# Reshaping an antibody Fv against a Niveispirillum plasmid stabilization protein

Target protein: MPIAMKVVWRPAALADLSRLISHIAMDNPSAAARLSRRLRQAAENLPIFPYKGRVGAIPDTRELVTVQPYIIVYKVVPDENSLDVLRVWHAAQSRQEVD

Starting Fv: VH: EVQLLESGGGLVQPGGSLRLSCAASGFTFSSRAMNWVRQAPGKGLEWVSSISSDGGTTYYADSLKGRFTISRDNSKNTLYLQMNSLRAEDTAVYYCARDRKIDFDIWGQGTLVTVSS VL: QSVLTQPPSASGTPGQRVTISCTGTSSDIGGLGDVSWYQQLPGTAPKLLIYGNSERASGVPNRFSGSKSGTSASLAISGLRSEDFADYYCGTLLFDTRRRVFGGGTRLEIK

Predicted structure:
Amino acid sequence: MPIAMKVVWRPAALADLSRLISHIAMDNPSAAARLSRRLRQAAENLPIFPYKGRVGAIPDTRELVTVQPYIIVYKVVPDENSLDVLRVWHAAQSRQEVD
Amino acid sequence: EVQLLESGGGLVQPGGSLRLSCAASGFTFSSRAMNWVRQAPGKGLEWVSSISSDGGTTYYADSLKGRFTISRDNSKNTLYLQMNSLRAEDTAVYYCARDRKIDFDIWGQGTLVTVSS
Amino acid sequence: QSVLTQPPSASGTPGQRVTISCTGTSSDIGGLGDVSWYQQLPGTAPKLLIYGNSERASGVPNRFSGSKSGTSASLAISGLRSEDFADYYCGTLLFDTRRRVFGGGTRLEIK
């Protein structure tokens, strides 16, 4: 069997996830934990079909939208057999509005 | 060894056109997104344009959109920049650069474009 | 003007430690995205020094280090040598504007 791609979370993506989860946990810690698990699992499953996300706005990136309303931005790096998670954000927010 | 070599720079009058080339070697060119970055004399680095590894998606700095066209020929391991309607402020050294992932790990030596009457 | 602010110059003497800052005006989730640092020796092309905020590129001595806190990143150079005379640029990828941006550059002088 071919070796599955390694899923690598970049520091910015980990920071995004932490910010999103902390925001929810203020009111609902169980929902925050469930969301964290869903987002992590969705990213870890990407090597099964690495290109299933839609084409991203950054060169050679894709956007996974299956855990609505959240978007996982990732890049497939075939010559390193890796898949890098670059950012995670809420689809309803302008990226400019997250400060 | 990984190398990028730009060519096609030179002196051109305002309103003119120029096509830059960047020859790549030592890596699988078709697996990497590629970029143009320029540097005006005495100034800092400015991103110009990017192209996806398969050539299907292109990206441009807002100030340059419509005048410049990035392209690539993966069978020739070559990146291109077609520059039209050149202005004095386009005078710069133009570098091609390879994506590592979201940063630029290999740079060419650059080619000088001078736009002057 | 640059979205990323760097001091225009810095200086030190051989053997000293110097830091170069890179401050964003914030335009992405969680402040600055992943920060890279580039060295440009006089008359040469830029060279990647640091990626992912703190990871050294291949062949870069460990006297070069990077860090990030909030909307600010730093490049530290310890054990300064005369060959460290160069311009240093920070860079990042802004997801909100979908553009690669560089700081204005810092000229490091070794006295």
């Amino acid at each position: 069997m071919p070796i599955a791609m390694k899923v690598v979370w970049r520091p910015a993506a980990l920071a995004d996830l932490s910010r999103l989860i902390s925001h929810i946990a203020m009111d609902n810690p169980s929902a925050a934990a469930r969301l964290s698990r869903r987002l992590r699992q969705a990213a870890e499953n990407l090597p099964i079909f690495p290109y299933k996300g839609r084409v991203g706005a950054i060169p050679d990136t894709r956007e996974l939208v299956t855990v609505q309303p959240y978007i996982i931005v990732y890049k497939v790096v075939p010559d390193e057999n890796s898949l890098d998670v670059l950012r995670v954000w809420h689809a309803a927010q302008s990226r400019q509005e997250v400060d | 060894e990984v190398q990028l070599l730009e060519s096609g720079g030179g002196l051109v009058q305002p309103g003119g056109s120029l096509r830059l080339s960047c020859a790549a070697s030592g890596f699988t060119f078709s697996s990497r997104a590629m970029n143009w970055v320029r540097q005006a004399p005495g100034k800092g680095l400015e991103w110009v344009s990017s192209i996806s590894s398969d050539g299907g998606t292109t990206y441009y700095a807002d100030s340059l959109k419509g005048r410049f066209t990035i392209s690539r020929d993966n069978s020739k391991n070559t990146l291109y920049l077609q520059m039209n309607s050149l202005r004095a402020e386009d005078t710069a050294v133009y570098y091609c650069a390879r994506d590592r992932k979201i940063d630029f790990d290999i740079w060419g030596q650059g080619t000088l474009v001078t736009v002057s009457s | 003007q640059s979205v990323l602010t760097q001091p225009p110059s810095a200086s030190g003497t051989p053997g000293q430690r110097v830091t170069i800052s890179c401050t964003g005006t914030s335009s992405d989730i969680g402040g600055l995205g992943d920060v890279s640092w580039y060295q440009q020796l006089p008359g040469t092309a830029p060279k990647l020094l640091i990626y992912g905020n703190s990871e050294r590129a291949s062949g870069v001595p460990n006297r070069f280090s990077g860090s990030k806190s909030g909307t600010s990143a730093s490049l530290a150079i310890s054990g300064l040598r005369s060959e460290d005379f160069a311009d240093y640029y920070c860079g990042t990828l802004l997801f909100d504007t979908r553009r690669r941006v560089f700081g204005g550059g810092t000229r490091l002088e070794i006295k």

Antibody residues are labelled HC (heavy chain) or LC (light chain) and numbered sequentially along each chain; unlabelled residues belong to the target. Every structure and binding outcome here came from prediction, and none was measured.

The site on the plasmid stabilization protein combined a loop, Gly56 to Asp60, with strands bearing Lys75, Val77, Asp84, Leu86 and Arg87. HC CDR2 lay against the loop, HC CDR3 crossed the strands, and LC CDR3 reached Ile58 and Arg95. Salt bridges also joined HC Arg32 to target Asp79 and LC Asp34 to target Arg10. Each mutant was compared with the working design, the best sequence up to that point.

## HC CDR2 and LC CDR3 at the target's loop and tail

The first replacement, HC S52D, altered a serine that grazed target Asp60. The mutant seemed, in the prediction, to bind less strongly than the working design and was dropped. No reliable pose emerged, but a larger, acidic side chain beside Asp60 could have brought both crowding and repulsion.

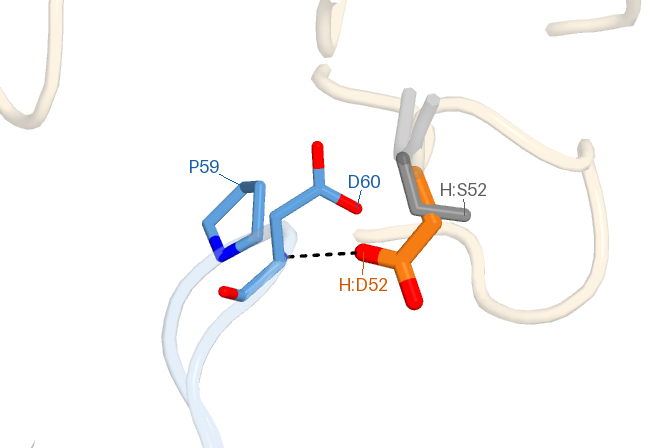
HC S52D beside target Pro59 and Asp60, with the old side chain gray, the new one orange and target residues blue. In every panel, a dashed line is a polar contact in that particular model; some don't hold up in repeat predictions, and the text doesn't count them.

LC D96S removed a carboxylate that rested against Arg95 in the target's C-terminal tail. This mutant was predicted to be a far better binder and became the working design. The serine only brushed Val98, but LC Phe95 gained contact with Gln93 and Ser94, and LC Asp34 packed against Arg10. A small neutral residue may have let the loop settle beside a tail that carries acidic groups of its own.

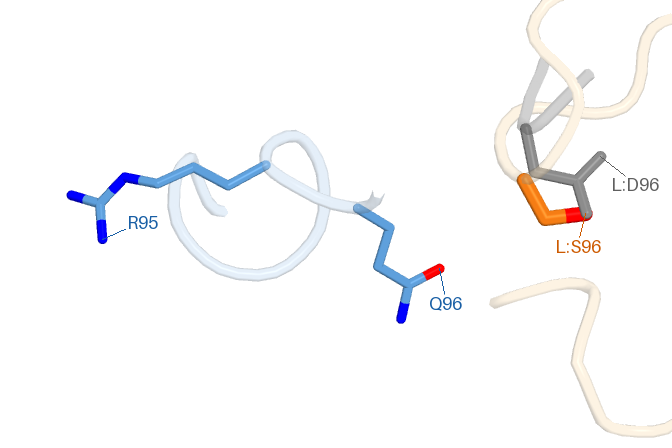
LC D96S with target Arg95 and Gln96.

HC S52W put an indole in place of the serine lying at the fringe of target Pro59 and Asp60. After this replacement, the computed affinity was far lower. The complex could not be modelled with confidence; most likely there was too little room for so bulky a ring.

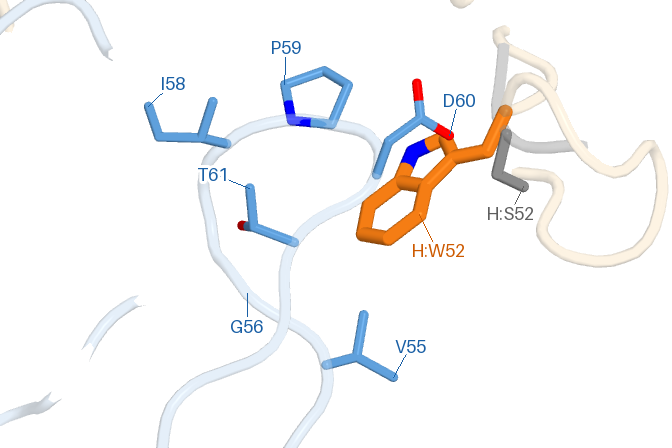
HC S52W with target Val55, Gly56 and Ile58 to Thr61.

In HC S31I + HC S52T + HC D99L + LC R99S, the old HC Asp99 had formed a salt bridge with Lys75. HC Ser31 had skimmed Asp79, HC Ser52 had skimmed Pro59 and Asp60, and LC Arg99 had no regular partner. In the computational screen, the combination was predicted to weaken binding greatly.

The Fv shifted: HC Leu99 met Pro59, HC Thr52 met Pro59 and Asp60, and HC Ile31 grazed Asp60, while LC Ser99 stayed clear. The HC Arg32 bridge to Asp79 also broke. Depriving Lys75 of its counter-charge was a plausible cause, although no replacement was isolated.

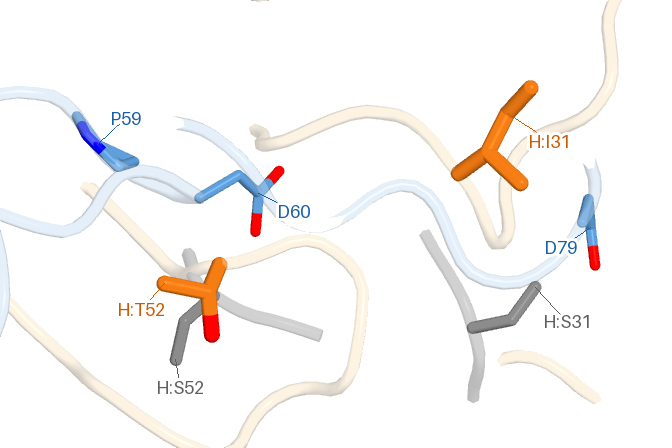
HC S52T + HC S31I with target Pro59, Asp60 and Asp79.

## The light-chain loops and the surroundings of Ile58

LC I29P replaced an isoleucine that leaned on target Gln93. The change was about neutral for modelled binding and was not kept. Proline made only glancing contact with Arg87 and Gln93. A hydrogen bond gained between HC Ser31 and Asp79 may have offset packing lost at Arg10 and Val98.

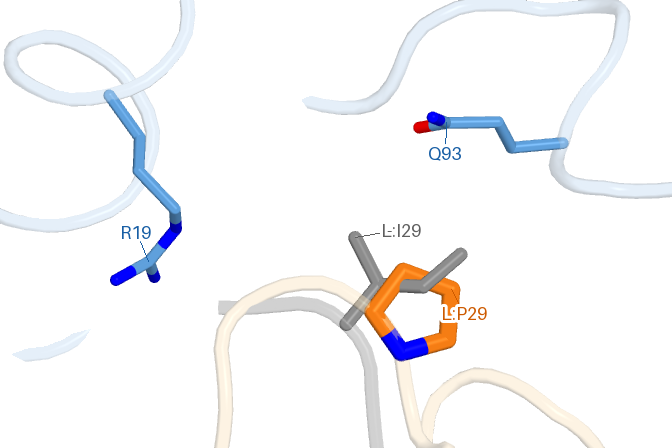
LC I29P with target Arg19 and Gln93.

LC R98V shortened an arginine that lay against target Val98. The mutant's predicted engagement with the target faded, so arginine stayed. The new valine touched Ala57, Ile58 and Arg95, but LC Asp34 lost its packing against Arg10 and LC Phe95 left Ser94. With gains as well as losses, the contacts gave no clear explanation.

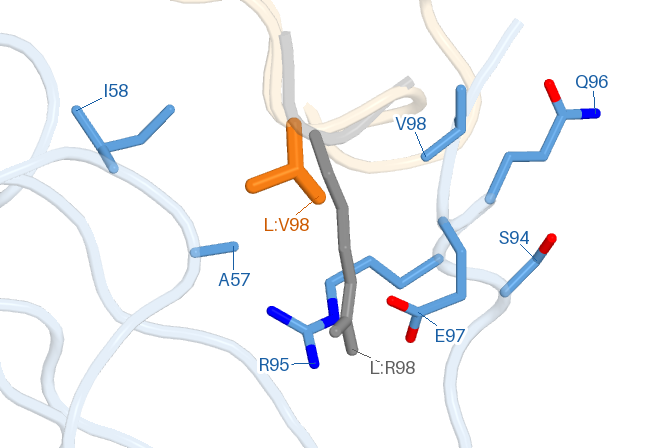
LC R98V with target Ala57, Ile58 and Ser94 to Val98.

HC S52T + HC Y59M + LC L93K + LC S96Y involved both chains. HC Tyr59 had covered Ala57, Ile58 and Pro59 and hydrogen-bonded to the Gly56 backbone, and LC Leu93 had touched Ile58. HC Ser52 had only brushed the target's loop, and LC Ser96 its tail. In the model, this mutant appeared to bind far less strongly than the working design. It gave no dependable pose. Losing the aromatic ring or placing a charge beside Ile58 might have been responsible, but the effects could not be separated.

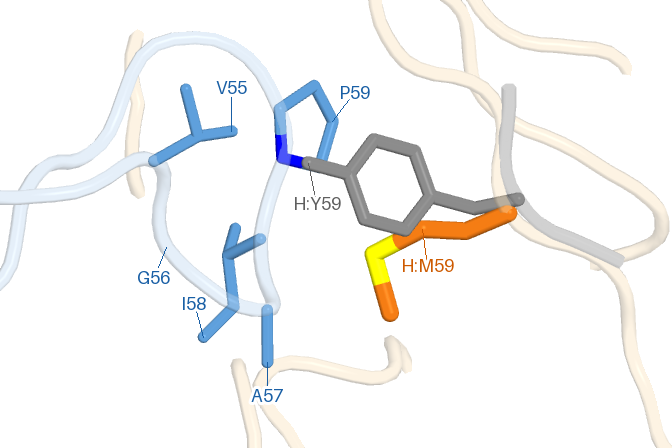
HC Y59M laid onto the earlier design's pose, with target Val55 to Pro59.

LC L93R changed only the leucine in contact with Ile58. The mutant was computed to be a far worse binder, again without a trustworthy pose. A long, positively charged side chain probably suited this nonpolar spot poorly, since burying a charge costs it its hydration. The same reasoning could apply to the preceding lysine.

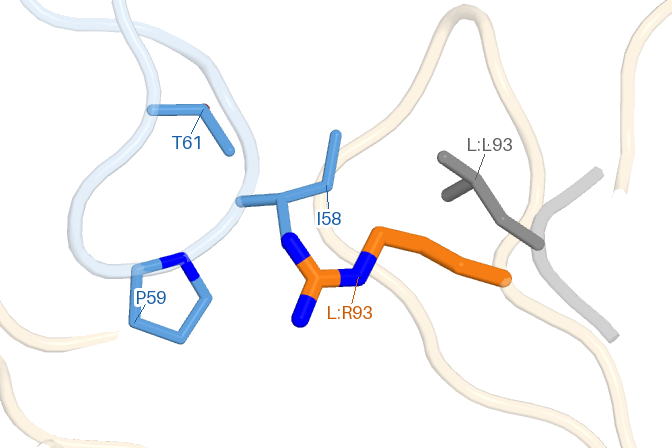
LC L93R laid onto the earlier design's pose, with target Ile58, Pro59 and Thr61.

## HC CDR3, the strands and the adjoining loop

HC K101R exchanged one base for another. The lysine had bridged to Glu80 and Asp84, packed against Val77 and Asp84, and made a backbone hydrogen bond to Lys75. After the replacement, predicted affinity was higher, and the mutant became the working design.

Arginine kept the same partners, but the pose moved. HC Arg32 gained a salt bridge to Glu80 and HC Ser31 settled against Asp79, while some packing at Pro59 was lost. The longer reach and broader charged group of arginine may have seated the heavy chain better on this acidic patch.

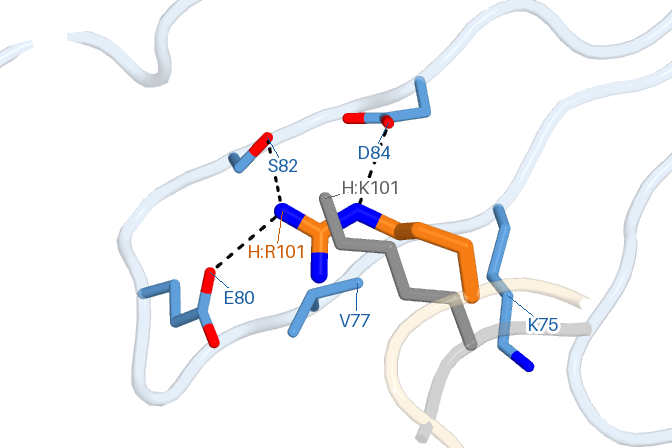
HC K101R with target Lys75, Val77, Glu80, Ser82 and Asp84.

Next came HC S53Q + HC Y59N + LC G52N + LC L94P. HC Ser53 had hydrogen-bonded to Asp60, HC Tyr59 had covered Ala57 to Pro59, LC Gly52 had grazed Arg10 and Pro11, and LC Leu94 had no lasting contact. The screen predicted essentially unchanged binding, and the set was not adopted.

HC Gln53 preserved the Asp60 bonds, LC Asn52 packed against Arg10 and Pro11, and LC Pro94 remained uninvolved. HC Asn59 reached only Pro59. Gains and losses perhaps cancelled, and in this combination the tyrosine was dispensable.

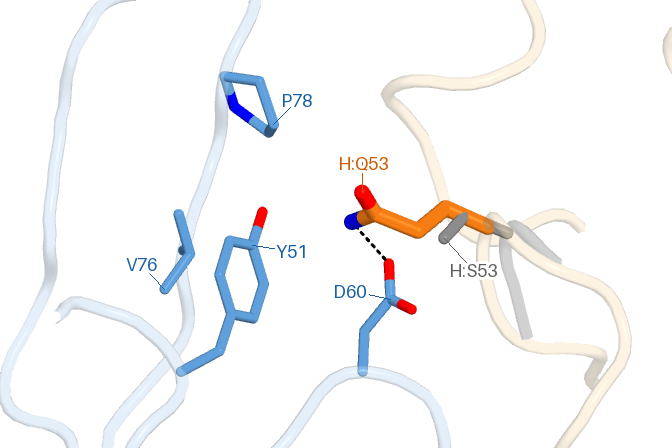
HC S53Q with target Tyr51, Asp60, Val76 and Pro78.

LC L93Q placed an amide where leucine met Ile58. The change was roughly neutral for predicted binding, and leucine was retained. Glutamine still lay against Ile58. Polarity alone therefore seemed acceptable, which suggested that the trouble with arginine had been its charge or length.

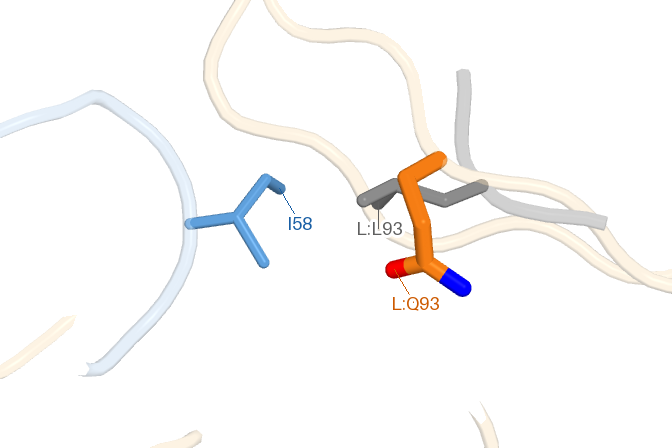
LC L93Q with target Ile58.

HC R100Y + HC I102L + LC I29P + LC N53D altered three loops. HC Arg100 had sat near the like charge of target Arg10, and HC Ile102 had rested on Leu86. LC Asn53 had skimmed Pro11, while LC Ile29 by now lacked a consistent contact. Modelled engagement with the target intensified, and all four replacements entered the working design.

HC Tyr100 packed against and hydrogen-bonded to Glu80, and HC Leu102 spread over Thr61, Lys75 and Leu86. LC Pro29 made a backbone hydrogen bond to Arg87 and met Trp89 and Gln93, while LC Asp53 touched Pro11. Relief of repulsion and fuller packing were both plausible reasons. No single replacement could be credited, and LC I29P alone had been neutral in an earlier background.

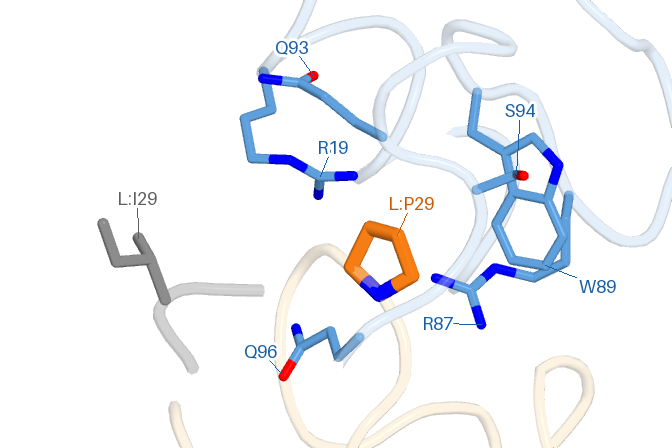
LC I29P, with the old binder laid onto the new pose, beside target Arg19, Arg87, Trp89, Gln93, Ser94 and Gln96.

## The heavy chain at Pro59 and Asp60

HC I51L moved the branch point of a side chain that scarcely reached target Pro59. The mutant seemed, by computation, to bind about as strongly as the working design and was set aside. Leucine made equally faint contact, so its shape probably mattered little to the target.

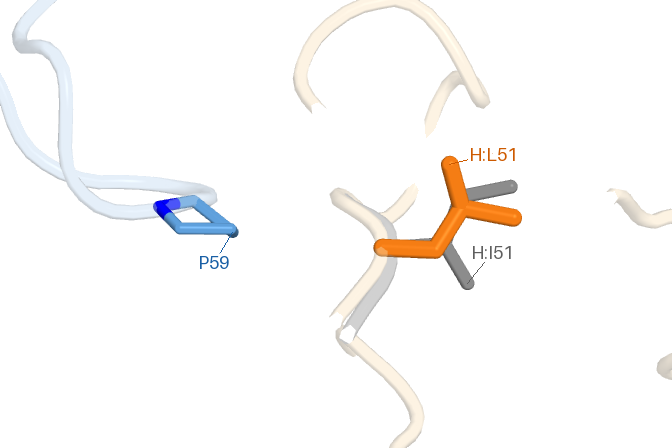
HC I51L with target Pro59.

HC A33S added a hydroxyl to a residue whose backbone hydrogen-bonded to Asp60. This mutant was predicted to be about as good a binder, and alanine stayed. Serine kept that bond and added another to Asp60 through its side chain. The new bond may simply have replaced one with water, giving little net gain.

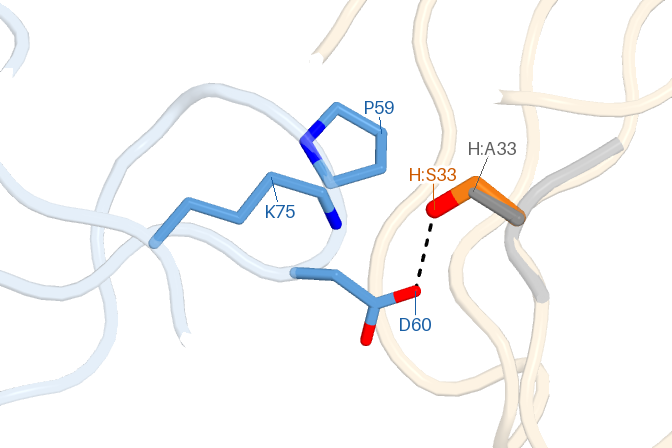
HC A33S with target Pro59, Asp60 and Lys75.

## Aromatic residues of the CDR3 loops

LC F95Q removed a ring that contacted Ile58, Val73, Leu86, Arg87 and Trp89. After this replacement, the expected affinity was lower, and phenylalanine was kept. Glutamine held only Trp89, the pose shifted, and HC Arg101 lost a backbone hydrogen bond to Arg10. A flexible amide apparently could not fill the largely nonpolar space between loop and strands.

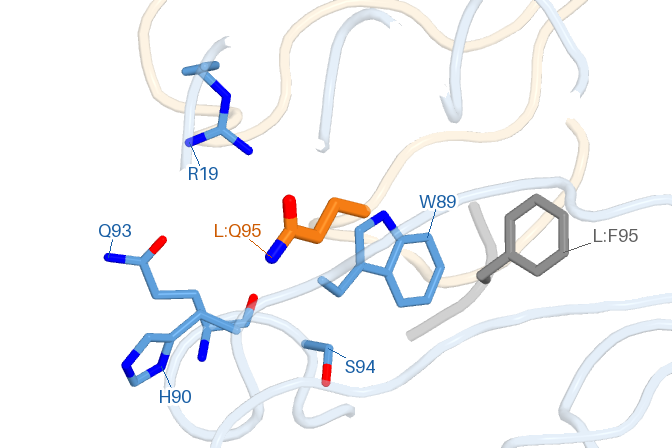
LC F95Q, with the old binder laid onto the new pose, beside target Arg19, Trp89, His90, Gln93 and Ser94.

HC Y100F took the hydroxyl from a tyrosine that both packed against and hydrogen-bonded to Glu80. The replacement was predicted to leave binding about unchanged, and tyrosine remained. Phenylalanine kept the packing without the hydrogen bond, implying that the bond contributed little.

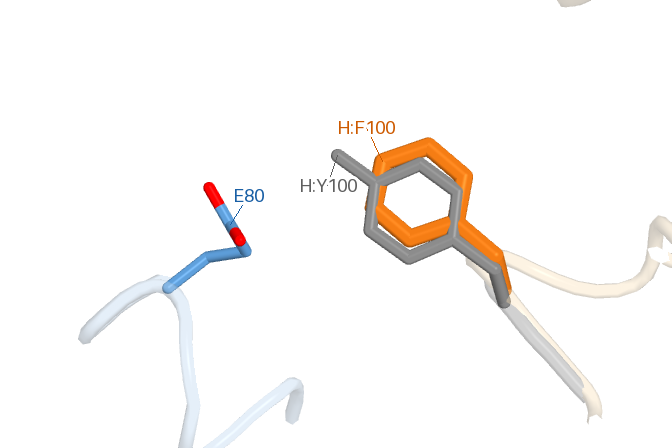
HC Y100F with target Glu80.

## The complete interface

The best design carried HC R100Y + HC K101R + HC I102L + LC I29P + LC N53D + LC D96S. It was predicted to bind far better than the starting Fv, with a confidently modelled interface.

Final Fv: VH: EVQLLESGGGLVQPGGSLRLSCAASGFTFSSRAMNWVRQAPGKGLEWVSSISSDGGTTYYADSLKGRFTISRDNSKNTLYLQMNSLRAEDTAVYYCARDYRLDFDIWGQGTLVTVSS VL: QSVLTQPPSASGTPGQRVTISCTGTSSDPGGLGDVSWYQQLPGTAPKLLIYGDSERASGVPNRFSGSKSGTSASLAISGLRSEDFADYYCGTLLFSTRRRVFGGGTRLEIK

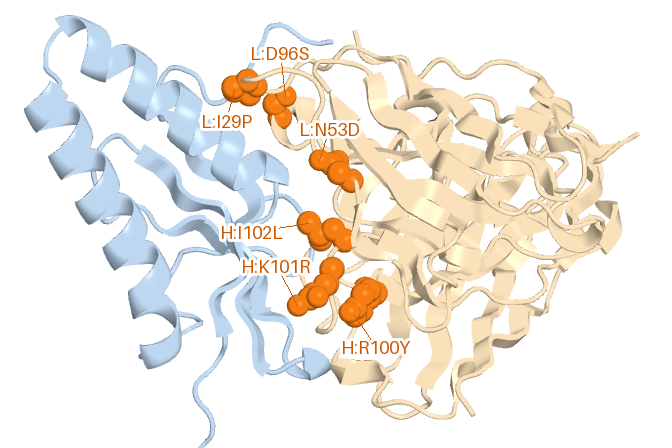
The whole final complex, with the target pale blue, the binder pale orange and side chains that differ from the start as orange spheres.

The predictions favored a nonpolar center surrounded by matched charges. At the center, the aromatic LC Phe95 spanned target Ile58, Val73, Leu86 and Trp89, supported by HC Leu102 and an uncharged residue at LC position 93. Around it, HC Asp99 paired with Lys75, HC Arg101 with Asp84, HC Arg32 with Asp79, LC Asp28 with Arg87 and LC Asp34 with Arg10. HC Ala33 and HC Ser53 held Asp60 through hydrogen bonds, while HC Tyr59 covered Ile58 and Pro59.

The clearest individual preferences were serine over aspartate at LC position 96 and arginine over lysine at HC position 101. Either tyrosine or phenylalanine served at HC position 100, while LC Pro29 was favored only as part of a group. The predictions argued against an acidic or bulky residue at HC position 52, a long cation at LC position 93, glutamine in place of LC Phe95, and valine in place of LC Arg98. Less certainly, they also argued against leaving target Lys75 without an acidic partner.